Target, the nucleoid-associated protein Lepil_2774 from Leptonema illini: MSDMMKNLGNLKQQMGQLKETVEKITAEADAGGGMVKAVANGEGRLISLKLDPKLMNEKDREMAEDLIVTAINKAADKARKQAEKEMKSLMGIPGMDKLFR

Starting binder, a nanobody of 118 residues: EVQLVESGGGLVQPGGSLRLSCAASGYTFGPLWSGWYRQAPGKGREFVAAIEADGSTTYADSVKGRFTISRDNSKNTVYLQMNSLRAEDTAVYYCAAVYGDGGLRLYWGQGTQVTVSS

The two are predicted to dock like this:
């Protein structure tokens, strides 16, 4: 087994660590002046959603739905941008060294 | 207590423009969130546009590129510039806002009629 096989094994382990890092990156966003708050991770998975009780009525249902979608999309976009920033740092040769300090 | 009053509605020809205003009274700070909804006869209330305190905006797909939401905090007023108006834009337009005055408080205006007709 050559250096090629060692390099493939190391790359696979590093890719697994990158995946775990991205999953742990989270971002929060709100909509409606804080009436809806959402948290998503770097993969875009929704982690949590919090609604202000004032939205819990029939009169405001459509507004609540609109604010929920807005907050989720903002949180997901924010988390993905943070993850992209982290990934760019990791893929740079000097940036990869910084993660092991 | 905050009161929201819409103005600027009226009758306009297809392709025309209107600017709606939503003036707030009874409070001296700007809203955390402001939005416009509309309701056509026999239909439910639908989202049009919104602006957060940080200036970020959201638009319904049906109005993107034609409508612009903005605000002037010095006048406690939120605007909706409506260009390239169509018959399907005919509705009562309502403004809404969220204020932080000892907790979050949501207010609605009474509405202003917009009619797009030849």
């Amino acid at each position: 087994m050559s250096d090629m096989m060692k390099n493939l094994g190391n790359l696979k382990q590093q890719m697994g660590q990158l995946k775990e890092t991205v999953e742990k990156i989270t971002a929060e966003a709100d909509a409606g002046g804080g009436m809806v708050k959402a948290v998503a991770n770097g993969e875009g998975r929704l982690i949590s959603l919090k609604l202000d009780p004032k939205l819990m009525n029939e009169k405001d249902r459509e507004m609540a739905e609109d604010l929920i979608v807005t907050a989720i999309n903002k949180a997901a976009d924010k988390a993905r941008k943070q993850a992209e920033k982290e990934m760019k740092s990791l893929m740079g040769i000097p940036g990869m060294d910084k993660l092991f300090r | 207590e905050v009161q929201l009053v819409e103005s600027g509605g009226g009758l306009v020809q297809p392709g025309g423009s209107l600017r709606l205003s939503c003036a707030a009274s009874g409070y001296t700070f700007g809203p955390l969130w402001s939005g416009w909804y509309r309701q056509a006869p026999g239909k439910g209330r639908e989202f049009v546009a919104a602006i957060e305190a940080d200036g970020s905006t959201t638009y319904a797909d049906s109005v993107k590129g034609r409508f612009t939401i903005s605000r002037d905090n010095s006048k406690n007023t939120v605007y909706l510039q409506m260009n390239s108006l169509r018959a399907e834009d005919t509705a009562v337009y309502y403004c809404a806002a969220v204020y932080g005055d000892g907790g979050l408080r949501l207010y609605w205006g009474q509405g202003t009629q917009v009619t797009v007709s030849s």

The site on the target spans a glycine-rich turn (Ala31 to Met35), the stretch around Lys54, and a helical face from Glu62 to Lys74. In the starting design, the binder's CDR1 and CDR2 meet the turn, its CDR3 covers target Met35, and its framework lies along the helix. Numbering is sequential along each chain and follows no antibody scheme. All structures and binding effects here are computed, not measured.

Is the L104F mutant predicted to retain less affinity than the starting design, our current lead? Yes, far less. Leu104 in the binder's CDR3 rests against target Gly34 and Met35, and its backbone hydrogen-bonds to target Lys54. With phenylalanine, no reliable binding mode emerges. The rigid ring may be hard to accommodate in this version of the interface, but there are no new contacts to confirm that.

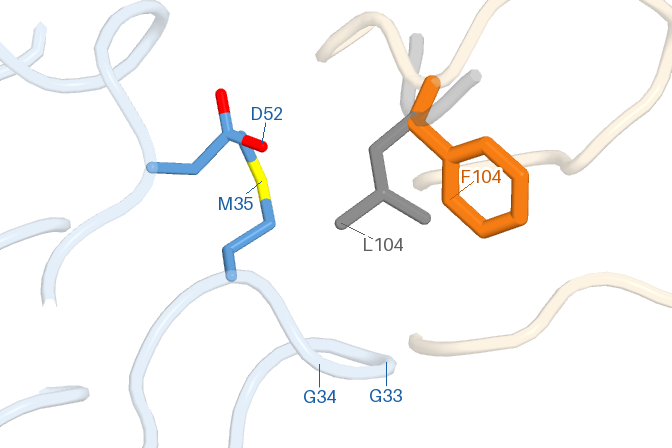
L104F overlaid on the earlier pose near target Gly33, Gly34, Met35 and Asp52, with the old side chain gray, the new one orange and target residues blue. Only one of the repeated predictions is pictured each time, with dashes for its possible hydrogen bonds; the text counts only contacts that most of the models share.

Does the L32G and W33F mutant gain or lose predicted affinity? It loses a great deal. In CDR1, Leu32 touches target Gly33, while Trp33 reaches from target Gly32 to Met63 and Leu67. The mutant cannot be placed with confidence. Both mutations remove nonpolar surface, and glycine may loosen the loop, but their effects cannot be separated.

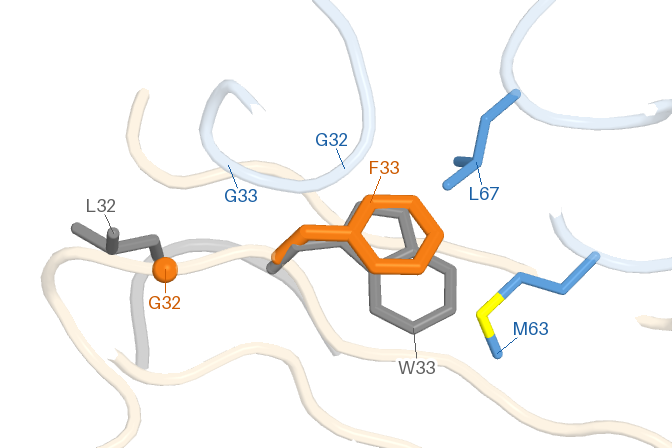
W33F and L32G overlaid on the earlier pose near target Gly32, Gly33, Met63 and Leu67.

Does L106F compromise predicted binding relative to the current lead? Yes, severely. Leu106 in CDR3 makes a hydrophobic contact with target Met63, and the mutant's placement is uncertain. Phenylalanine is also hydrophobic, so the difficulty plausibly lies in the shape of a flat ring.

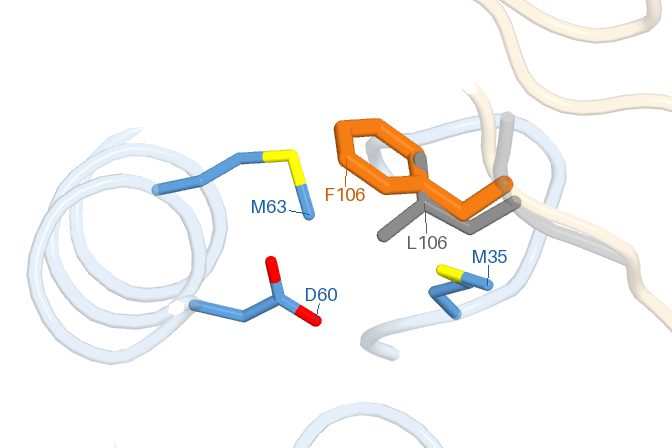
L106F with target Met35, Asp60 and Met63.

Say we engineer G100K and L106F into the binder. Is a gain, a loss or no real change expected? A loss. Gly100 in CDR3 has no lasting contact with the target, and Leu106 is again swapped out beside target Met63. The drop is smaller than with L106F alone, so lysine may compensate a little, though the complex is too uncertain to show how.

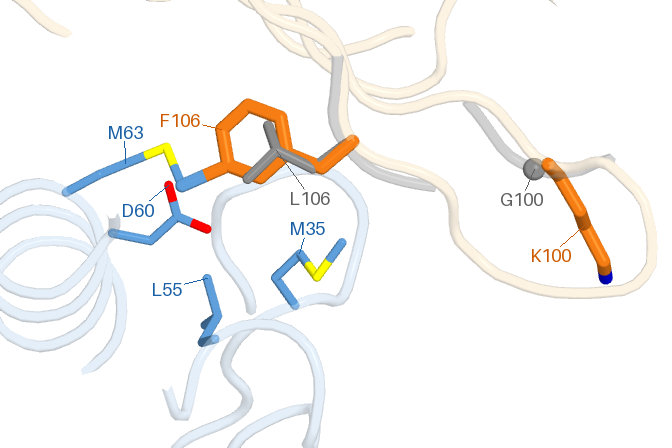
L106F and G100K with target Met35, Leu55, Asp60 and Met63.

Is the L32Y and L104I mutant predicted to hold less affinity than the current lead? Yes, much less. Both binder leucines lie against the target's turn, Leu32 at Gly33 and Leu104 at Gly34 and Met35. Tyrosine adds bulk and isoleucine branches close to the backbone. Either could disturb a close fit, and no dependable pose remains to distinguish them.

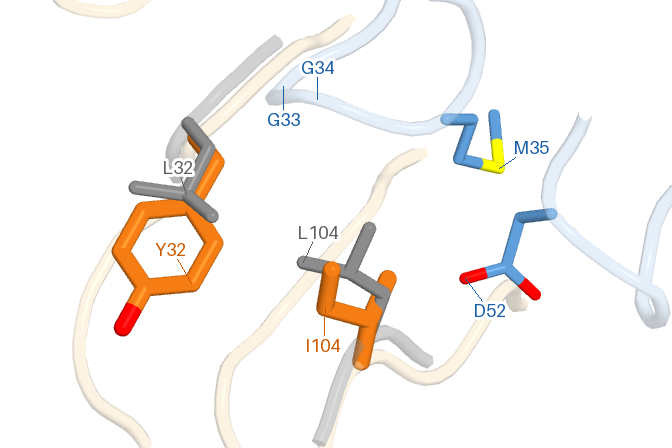
L104I and L32Y with target Gly33, Gly34, Met35 and Asp52.

With V98T and R105I, does modelled affinity rise or fall? It falls sharply. In CDR3, Val98 sits against target Met35, while Arg105 only grazes target Lys54. The mutant has no trustworthy docking position. Threonine puts a hydroxyl into a nonpolar contact, a plausible cost, but isoleucine may contribute too.

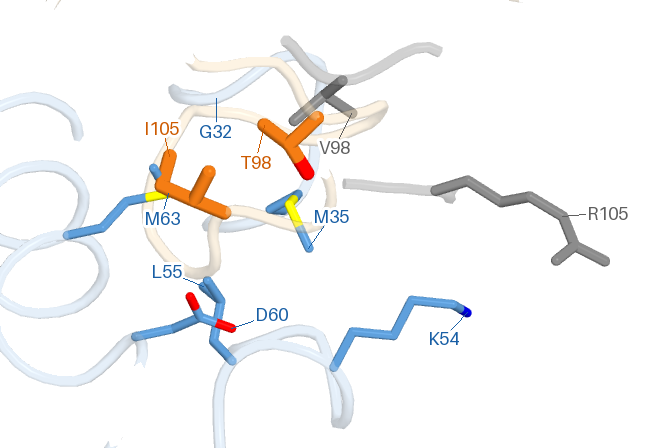
V98T and R105I overlaid on the earlier pose near target Gly32, Met35, Lys54, Leu55, Asp60 and Met63.

Does R105D on its own compromise computed binding? No, it is a large improvement. The binder's Arg105 holds a positive charge near target Lys54, which is also positive, whereas Asp105 forms a salt bridge with it. The gain may come from relieving repulsion, adding attraction, or both. This mutant becomes the current lead.

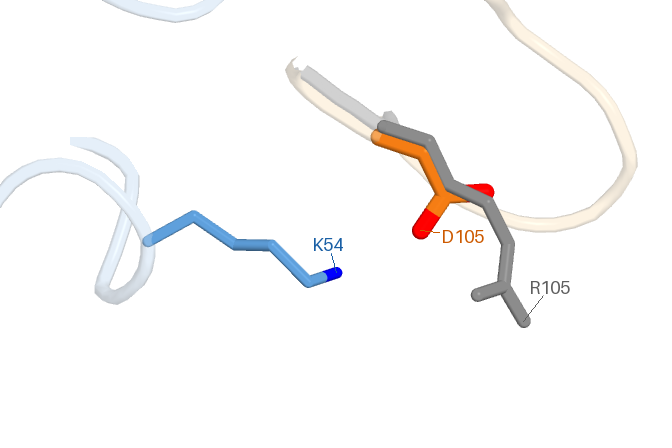
R105D with target Lys54.

Suppose we add E52W and T58S. Is the prediction a gain, a loss or no real change? A heavy loss. In CDR2, Glu52 contacts target Ala31 and hydrogen-bonds to the backbone of target Gly32 and Gly33, while Thr58 just brushes target Thr70. The mutant finds no convincing pose. Tryptophan is bulky and cannot accept hydrogen bonds as a carboxylate does, making it the likelier cause, though it is not tested alone.

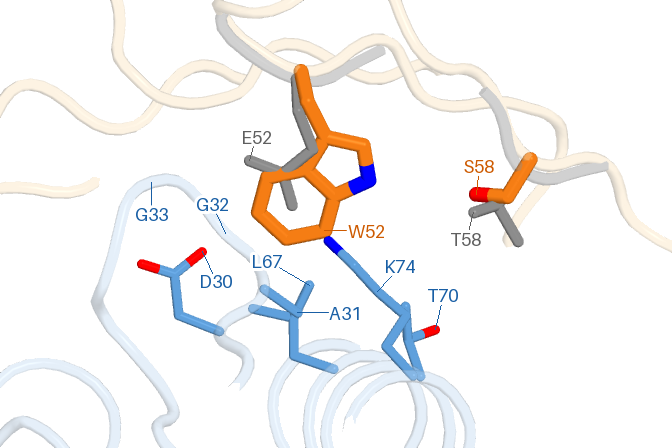
E52W and T58S overlaid on the earlier pose near target Asp30 to Gly33, Leu67, Thr70 and Lys74.

Is the W33H and L104F mutant predicted to retain less affinity than the current lead? No, it holds more. The binder's His33 gives up tryptophan's contacts with target Gly32 and Met63, keeps Leu67, and hydrogen-bonds to target Asp66. Phe104 preserves leucine's contacts with target Gly34, Met35 and Asp52 and the backbone bond to Lys54, and also reaches target Gly33. Elsewhere, binder Leu32 meets target Gly32, binder Tyr37 and Arg45 meet target Glu62, and binder Glu52 loses its bond to target Gly33.

L104F fares very poorly alone in the starting design, so its effect seems to depend on context, here His33, Asp105 or both. Both mutations are carried forward in the current lead.

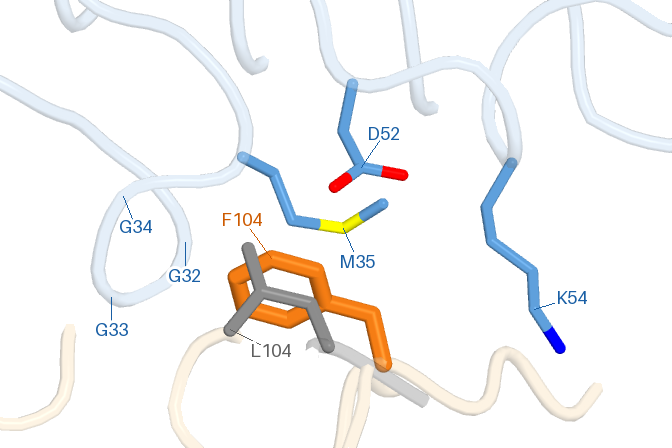
L104F with target Gly32 to Met35, Asp52 and Lys54.

Does the L32N and D105Q mutant gain or lose predicted affinity? Neither; it stays about level, and the current lead stands. The binder's Asn32 touches target Gly32 and Gly33 as leucine does. Asp105 is by now only at the edge of target Lys54, Gln105 makes no consistent contact, and binder Ser56 loses a hydrogen bond to target Lys74. This suggests that shedding arginine may matter more at position 105 than keeping a salt bridge.

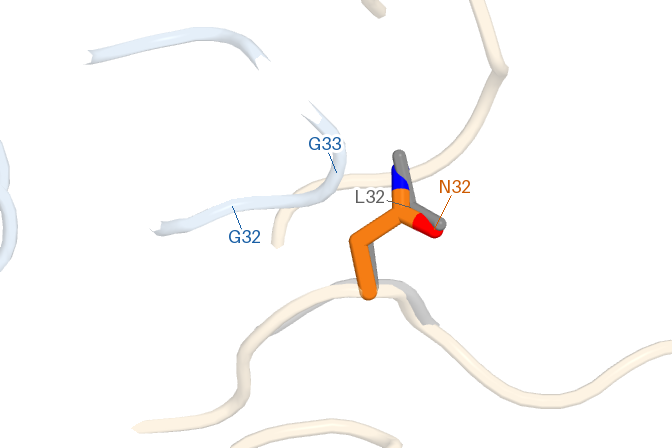
L32N with target Gly32 and Gly33.

Do L32N and G100R compromise modelled binding? No, they roughly match the current lead, which is kept. Asn32 again preserves the contacts with target Gly32 and Gly33. Arg100 adds a hydrogen bond to the backbone of target Gly33, where the binder's glycine offers no stable contact, while binder Trp108 loses touch with target Lys59. An extra hydrogen bond need not bring a net gain.

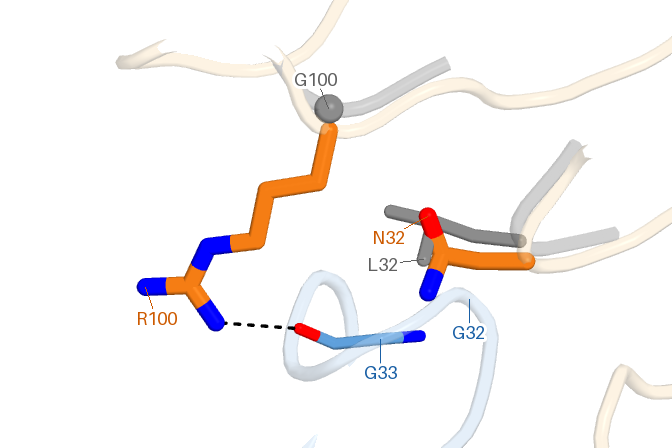
L32N and G100R with target Gly32 and Gly33.

Say we introduce D54L. Should we expect a gain, a loss or no real change? A large loss. Asp54 in the binder's CDR2 forms a salt bridge with target Lys74, whereas leucine finds no steady partner. The binder shifts, pulling its Leu32 off target Gly32 and Gly33 and its Glu52 off target Ala31. The charge pair probably anchors this side of the interface.

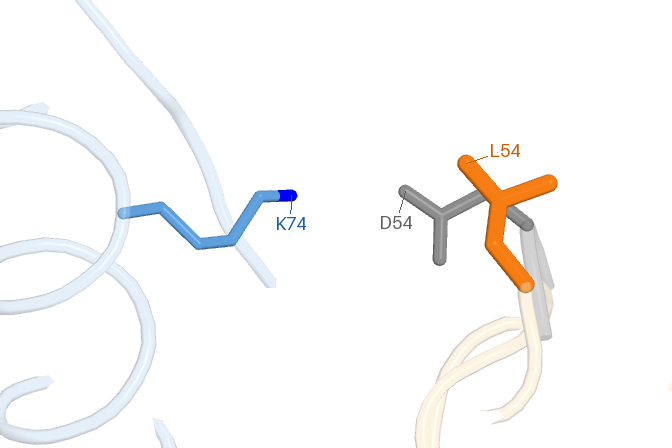
D54L with target Lys74.

Is the L32K and L106I mutant predicted to keep less affinity than the current lead? No, about the same, so neither mutation is adopted. The binder's Lys32 still meets target Gly32 and Gly33, and Ile106 keeps leucine's contacts with target Met35, Asp60 and Met63. Target Met63 trades binder Trp108 for His33, and binder Thr58 gains a hydrogen bond to target Thr70. Position 32 appears tolerant, perhaps because the glycines it faces have no side chains to match.

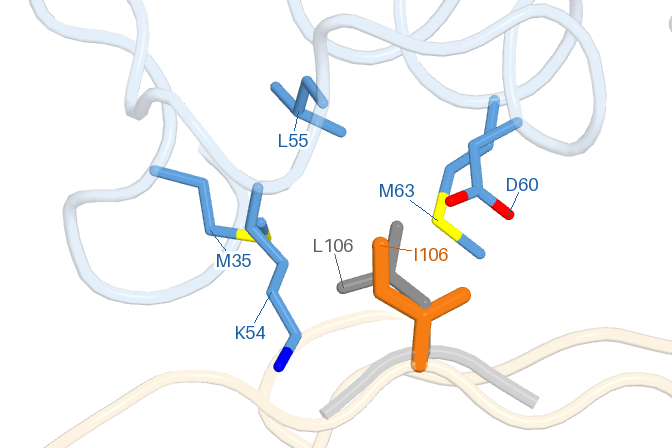
L106I with target Met35, Lys54, Leu55, Asp60 and Met63.

With E52D and L106W, does computed affinity go up or down? It goes down. The binder's Asp52 retains glutamate's contacts with target Ala31 and Thr70, its hydrogen bond to the Gly32 backbone and its salt bridge with Lys74. Trp106 keeps leucine's partners and adds target Leu55, Ala64 and Leu67. Binder His33 and Thr58 also gain contacts, but binder Ser56, Phe104 and Trp108 lose theirs with target Lys74, Gly34 and Lys59, respectively. The contacts do not clearly explain the decline. A ring at 106 may strain the fit, consistent with L106F, but the shorter acid could also be responsible.

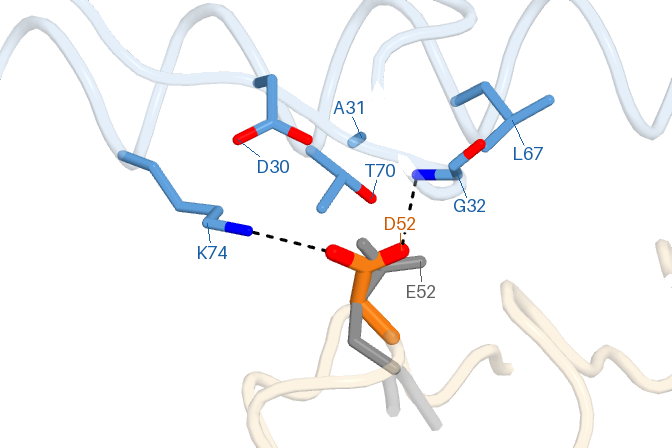
E52D with target Asp30, Ala31, Gly32, Leu67, Thr70 and Lys74.

Do D54Y and Y107H compromise predicted binding? Yes, badly, and no credible pose is found. The binder's Tyr107 in CDR3 only skims target Met63, whereas its Asp54 supplies the salt bridge to target Lys74. Given D54L, losing that charge is the likelier explanation, although histidine's share is unknown.

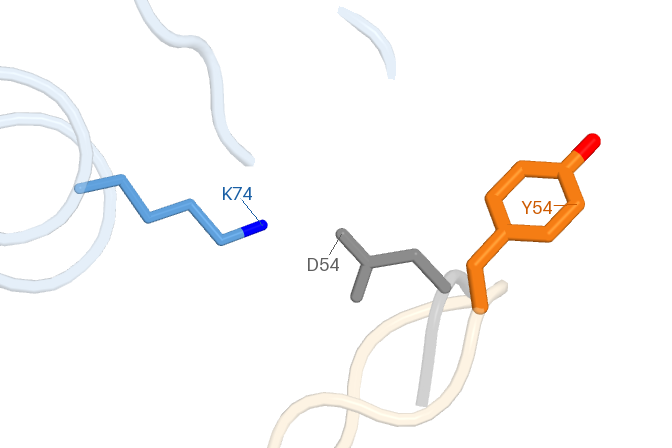
D54Y overlaid on the earlier pose near target Lys74.

Suppose we make A50S and Y107L. Is the predicted result a gain, a loss or no real change? A gain. Ala50 in CDR2 hardly reaches target Asp66, but serine's small hydroxyl hydrogen-bonds to it. Leu107, like tyrosine, stays at the fringe of target Met63. The gain comes despite binder Ser56, Phe104 and Trp108 losing contact with target Lys74, Gly34 and Lys59, respectively. The new bond is an appealing explanation, but neither mutation is isolated. Both are kept.

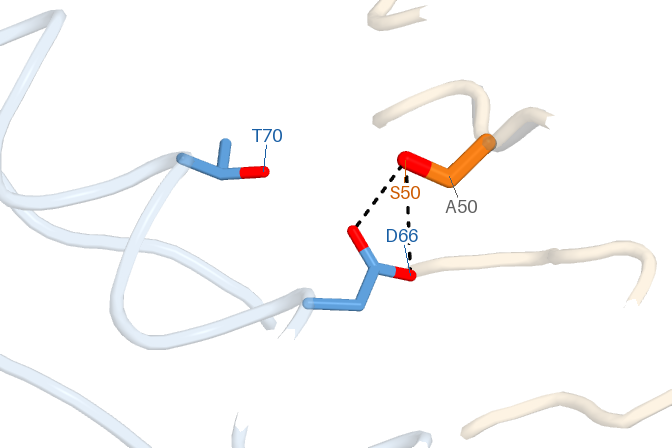
A50S with target Asp66 and Thr70.

The best design overall carries W33H, A50S, L104F, R105D and Y107L. It has a confidently modelled interface and is predicted to bind far better than the starting nanobody.

Final sequence: EVQLVESGGGLVQPGGSLRLSCAASGYTFGPLHSGWYRQAPGKGREFVASIEADGSTTYADSVKGRFTISRDNSKNTVYLQMNSLRAEDTAVYYCAAVYGDGGFDLLWGQGTQVTVSS

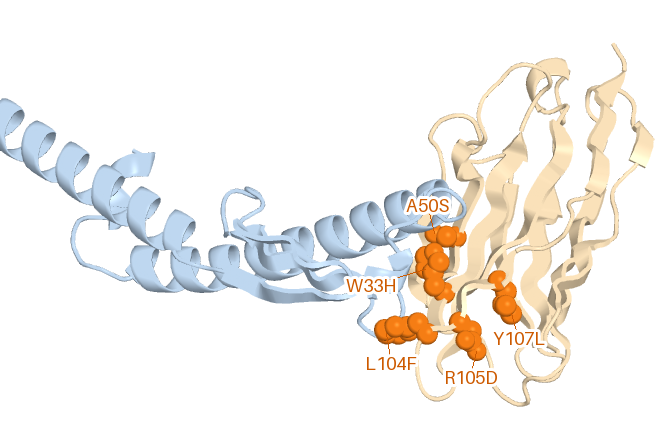
The final complex, with the target pale blue, the binder pale orange and side chains that differ from the start as orange spheres.

For this target, the predictions favor a hydrophobic core with well-matched polar groups around it. Binder Val98, Phe104, Leu106 and Trp108 cover target Met35 and Met63. Leucine or isoleucine suits position 106, while phenylalanine at 104 is favored only alongside His33 and Asp105. Target Asp66 is served by hydrogen-bond donors at binder His33, Tyr37 and Ser50, with Phe47 alongside. Target Lys74 calls for acids at binder positions 52 and 54, with Glu52 also bonding to the target's glycine turn. The framework adds Arg45 opposite target Glu62 and a bond from Trp108 to target Asp60. Near target Lys54, aspartate is favored over arginine at binder position 105, and glutamine appears acceptable.

The predictions argue against removing the acid at binder position 54 or placing an aromatic ring at 106. Less directly, since the evidence comes from paired mutations, they discourage tryptophan at 52 and a polar residue at 98. Binder position 32 accepts leucine, asparagine or lysine, but glycine and tyrosine appear there only in mutants predicted to bind far more weakly.